Mutating a nanobody against a GFA family protein

A tryptophan, with its broad indole ring, lies on a strand near the C-terminus of the target, a GFA family protein from Mesorhizobium. Around it, the site considered here combines strands and loops bearing histidine, methionine, threonines and several arginines.

Target sequence, possibly one domain of the protein: MAHDPIDTLGKATRHNMLVKAECSCGNVRYCRSADLMMVYGGGADPLKLKFDCSRCKPQITITLLEVHPEHLPKRLMIHKPMKIDGKIHWTTERFRG

Starting nanobody (VHH, 125 residues): QVQLQESGGGTVQPGGSLKLSCSAAPERASSLNNMGWFRQAPGQEREFVAGIELAFASTYYADSVKGRFTISRDNAMNAVYLQMNSVKAEDTAVYYCAASSKNYAMDEAEDVDYWGQGTQVTVSS

All structures and binding outcomes here were computed, and none was measured. Numbering runs sequentially along each chain rather than by an antibody scheme, and residues belong to the nanobody unless labelled as the target's. Each step was made on, and compared with, the working design, meaning the best so far. At first this was the starting nanobody, which could not be placed reliably on the target.

Step 1. S58G removed a small hydroxyl side chain from CDR2, where no contacts could yet be assigned. The mutant underperformed in silico and was dropped. It had no reliable placement either, leaving the cause unclear.

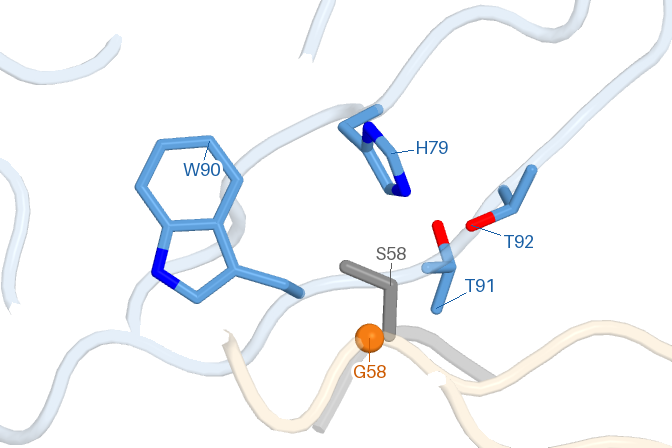
S58G with target H79, W90, T91 and T92; in the close-ups, old side chains are gray, new ones orange and target residues blue. These views use one predicted model apiece and draw its polar contacts as dashes; the discussion ignores those that don't recur across predictions.

Step 2. L54N exchanged a CDR2 leucine, with no known partners, for a polar residue of similar size. This was predicted to weaken binding, and leucine stayed. The complex remained too uncertain to say why.

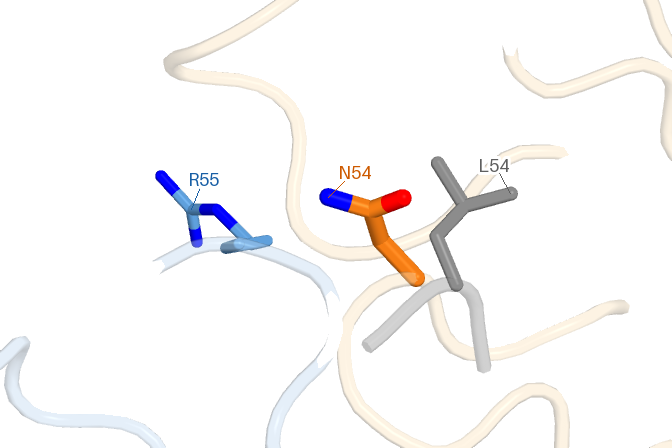
L54N beside target R55.

Step 3. D111R reversed the charge of a CDR3 aspartate whose contacts were undefined. The result, still without a settled position, was a poorer predicted binder and was set aside. Added positive charge may suit an arginine-rich site badly, but no contacts supported that guess.

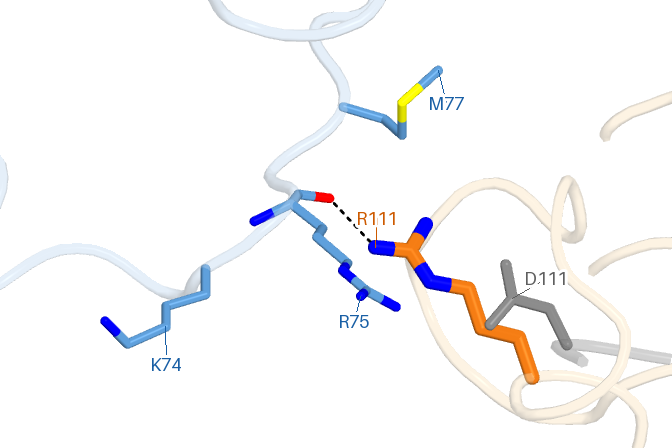
D111R with target K74, R75 and M77.

Step 4. N103S shortened a polar CDR3 side chain that had no assignable contacts. It underperformed in silico, so asparagine remained. No dependable binding mode emerged to explain the difference.

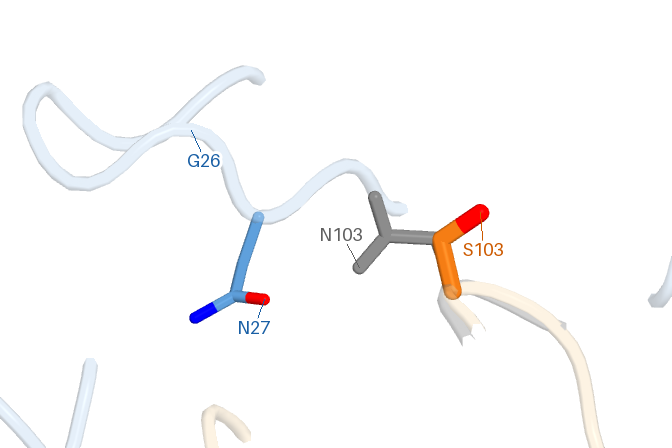
N103S near target G26 and N27.

Step 5. F56I+D107G replaced a CDR2 aromatic ring with a branched aliphatic group and removed a CDR3 carboxylate; neither original residue had established partners. Together they were predicted to weaken binding and were discarded. The placement stayed uncertain, and the two effects could not be separated.

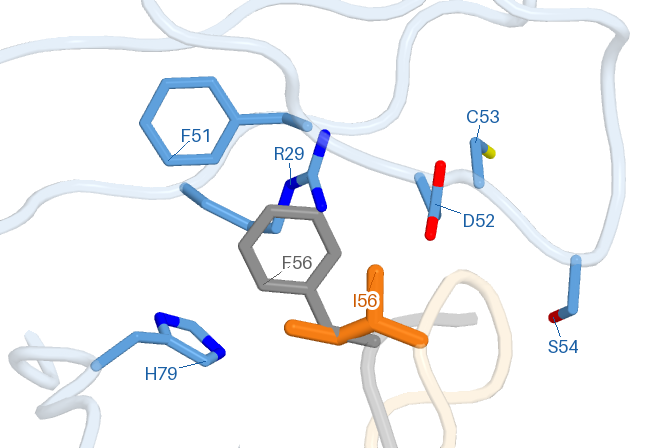
F56I with target R29, F51, D52, C53, S54 and H79.

Step 6. N103R put a long, positively charged side chain in place of the CDR3 asparagine, whose contacts were still unknown. This was a far better predicted binder and became the working design. The nanobody now took a defined position, with R103 hydrogen bonded to the backbone of target G26. Arginine's reach and multiple donor groups probably allowed an anchoring bond that the shorter asparagine and serine could not make.

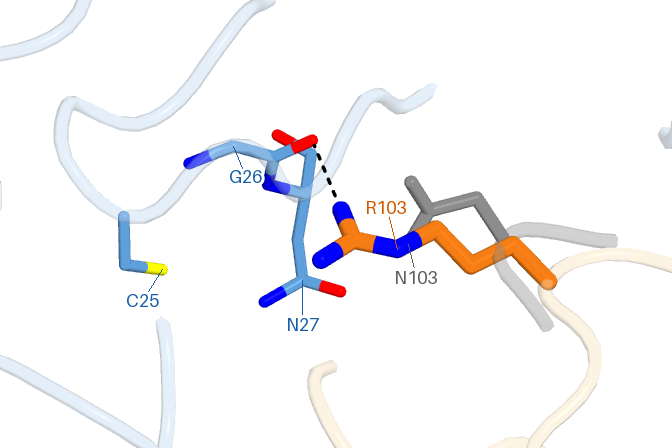
N103R with target C25, G26 and N27.

Step 7. N33S shortened a CDR1 residue that only grazed target N27 and R55. Predicted binding was essentially unchanged, and N33 was retained. Serine made no persistent contact, suggesting that those glancing interactions had contributed little.

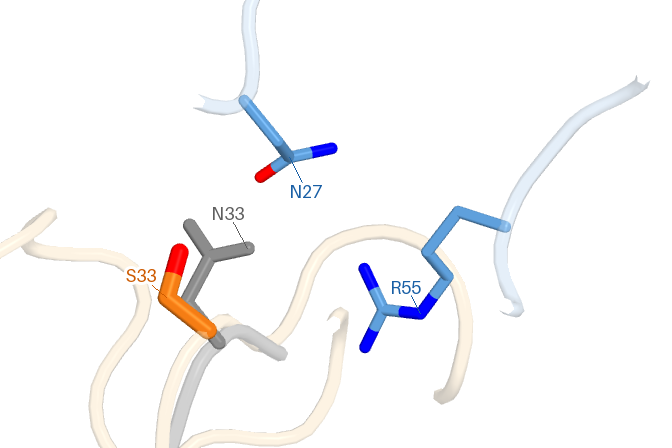
N33S near target N27 and R55.

Step 8. L54P introduced proline where the leucine's backbone hydrogen bonded to target S54. The mutant underperformed badly in silico and was not kept. It no longer had a reliable placement. Leucine may support a CDR2 shape that presents this backbone to the target, a shape that asparagine favors less and proline's constrained ring could distort.

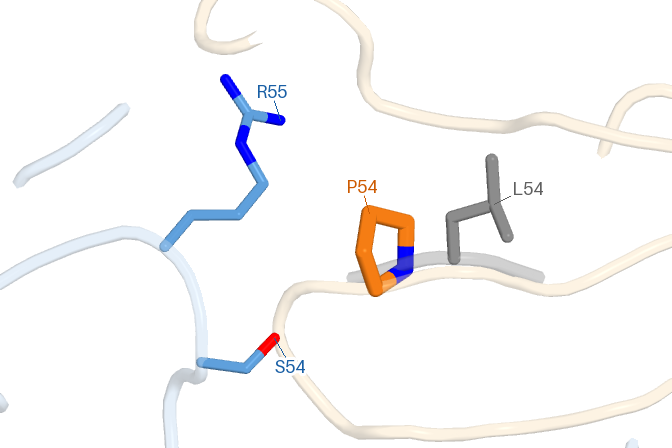
L54P beside target S54 and R55.

Step 9. Y60E substituted a carboxylate for a CDR2 ring that rested against target M77 and T92. Binding was predicted to weaken sharply, so tyrosine stayed. The defined complex was lost, plausibly because a charged glutamate is a poor cover for methionine and the threonine methyl group.

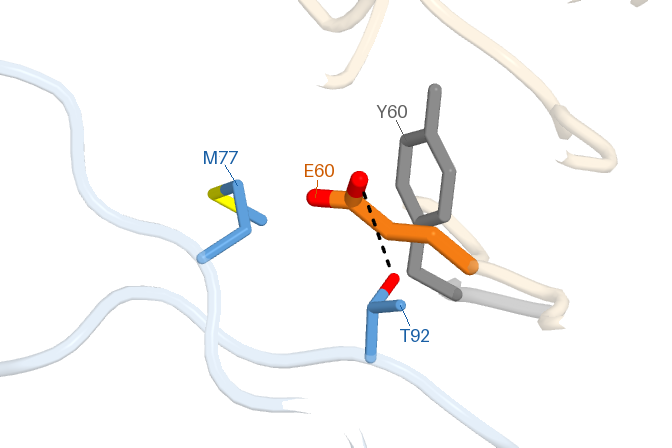
Y60E with target M77 and T92.

Step 10. L54W+R103N enlarged the residue whose backbone bonded to target S54 and reverted the arginine that bonded to target G26. The pair gave a much poorer predicted binder, with no settled position, and was dropped. Losing R103 could explain this alone, given step 6, so the tryptophan's own effect remained unknown.

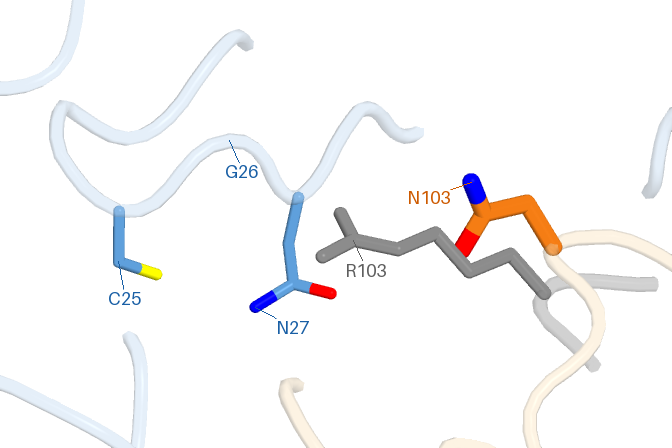
R103N with target C25, G26 and N27.

Step 11. N34H+Y104F changed a CDR1 asparagine with no lasting target contact and removed the hydroxyl from a CDR3 tyrosine that both packed against and hydrogen bonded to target R75. The double mutant outperformed the working design in silico and replaced it. F104 still lay against target R75, while H34 made no consistent contact. The hydrogen bond thus seemed dispensable, with a ring against the arginine sufficient. These contacts did not explain the gain, and neither mutation could be credited alone.

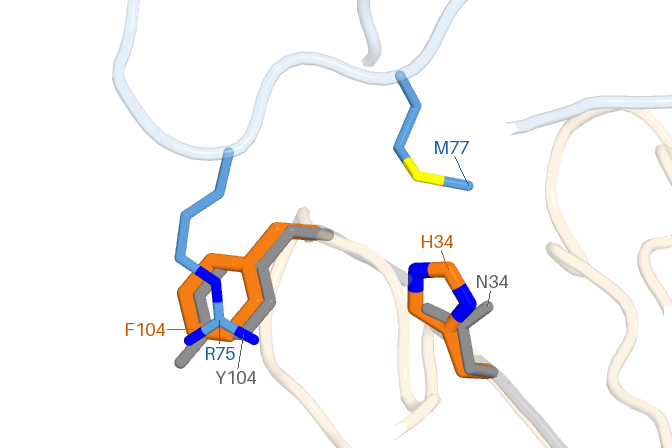
Y104F and N34H with target R75 and M77.

Step 12. A57M+S58K lengthened two CDR2 residues. A57 just brushed target W90, whereas S58 hydrogen bonded to target H79 and nestled against target H79, W90, T91 and T92. The change was predicted to weaken binding greatly and was discarded. No reliable placement survived. Crowding around the closely surrounded serine was a likely cause, although methionine may have contributed.

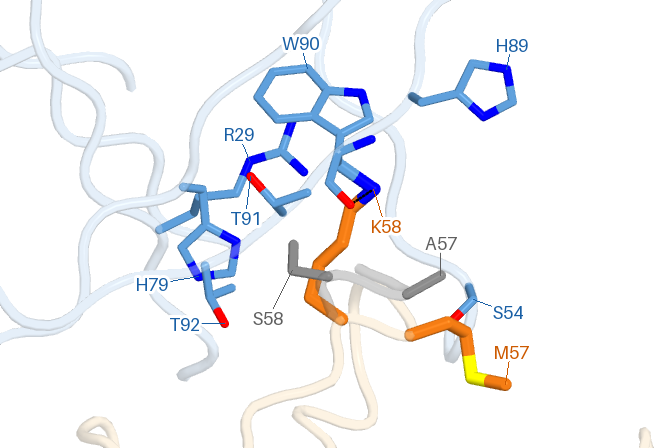
S58K and A57M with target R29, S54, H79, H89, W90, T91 and T92.

Step 13. T59Y placed a ring on a CDR2 residue that made backbone-to-backbone hydrogen bonds with target W90 and T92, as paired strands do. It was a far poorer predicted binder, and threonine remained. Y59 preserved those bonds and added packing against target H89, but S58 lost its packing on target T91 and T92, and E53 lost its packing on target H79. Accommodating the ring probably shifted CDR2, costing more than the new contact supplied.

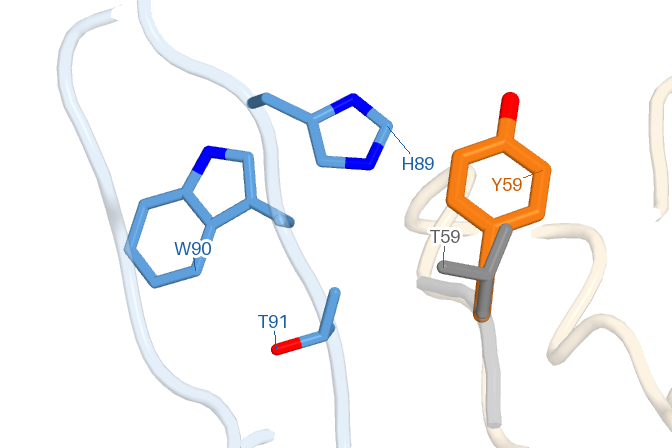
T59Y with target H89, W90 and T91.

Step 14. F56D put a short acid in place of the CDR2 ring lying across target N27, V28, R29 and C53. The mutant fell far short of the working design in silico and was set aside. Its position became uncertain. Although aspartate might have paired with target R29, this patch appeared to favor a broad nonpolar face, consistent with the less informative isoleucine result in step 5.

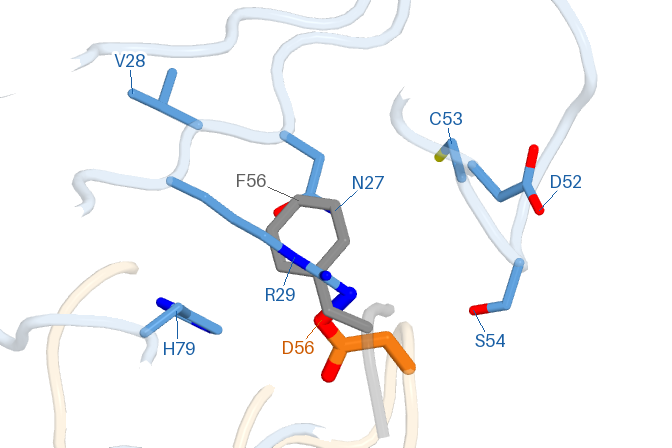
F56D with target N27, V28, R29, D52, C53, S54 and H79.

Step 15. S58W substituted the largest side chain for the serine bonded to target H79 and surrounded by target W90, T91 and T92. Predicted binding weakened severely, so serine stayed. The nanobody again lacked a dependable placement. Taken together, the variants suggested a tight niche for a small hydroxyl: tryptophan and lysine would overfill it, and glycine would lose the side-chain bond.

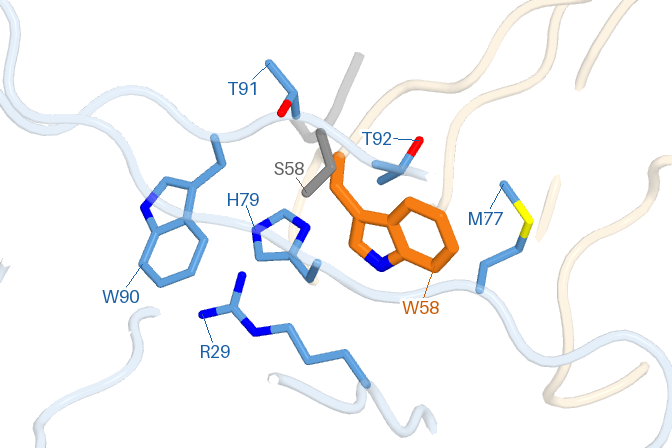
S58W with target R29, M77, H79, W90, T91 and T92.

Step 16. A105L extended a CDR3 methyl group that packed against target M77. This was predicted to strengthen binding substantially and was carried forward. L105 kept that contact and reached target E93 and R94, while E53 gained packing on target M77. Leucine probably filled spare room between the methionine and the aliphatic stems of the two charged residues.

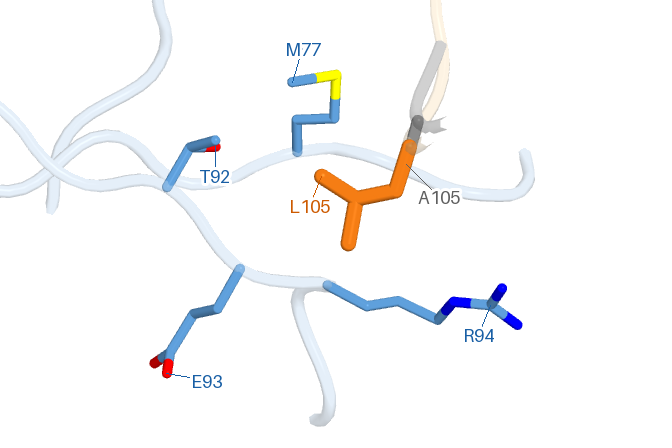
A105L with target M77, T92, E93 and R94.

The best design overall came from step 16 and carried N34H+N103R+Y104F+A105L. It was a far better predicted binder than the start, with a confidently modelled interface.

Final nanobody: QVQLQESGGGTVQPGGSLKLSCSAAPERASSLNHMGWFRQAPGQEREFVAGIELAFASTYYADSVKGRFTISRDNAMNAVYLQMNSVKAEDTAVYYCAASSKRFLMDEAEDVDYWGQGTQVTVSS

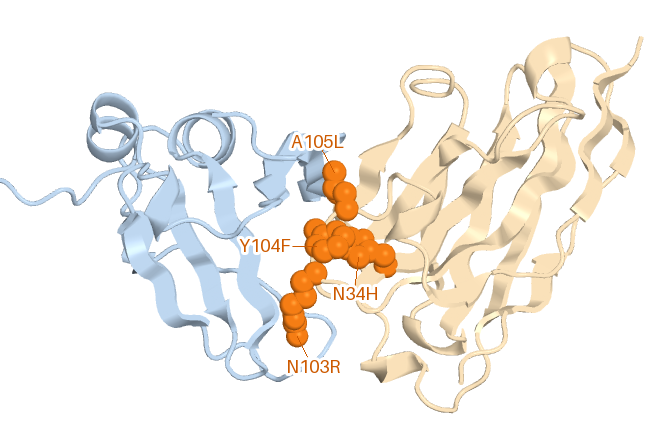
The whole final complex, with the target pale blue, the nanobody pale orange and side chains that differ from the start as orange spheres.

For this target, the predictions favored a closely fitted CDR2. Its backbone bonded to target W90 and T92 through T59, and to target S54 through L54 and A55. The preferred side chains were leucine at 54, a small hydroxyl at 58 beside target H79, and compact threonine at 59. Aromatic rings suited position 56, over target N27, V28, R29 and C53, and position 60, against target T92.

In CDR3, they favored a long hydrogen-bond donor at 103, which in the final model bonded to target N27, a ring at 104 against target R75, and a larger aliphatic group at 105 beside target M77. The acids D107 and D111 formed salt bridges with target R94 and R75, respectively, though neither was mutated once the complex was well defined. CDR1 added hydrogen bonds from N33 and the L32 backbone to target R55, and H34 now packed against target M77, but the individual value of these contacts was not established.

The predictions argued against proline at 54, acids at 56 or 60, bulk at 58 or 59, and short side chains at 103. Extra size was favored where it appeared to reach new target surface without disturbing the fit of CDR2.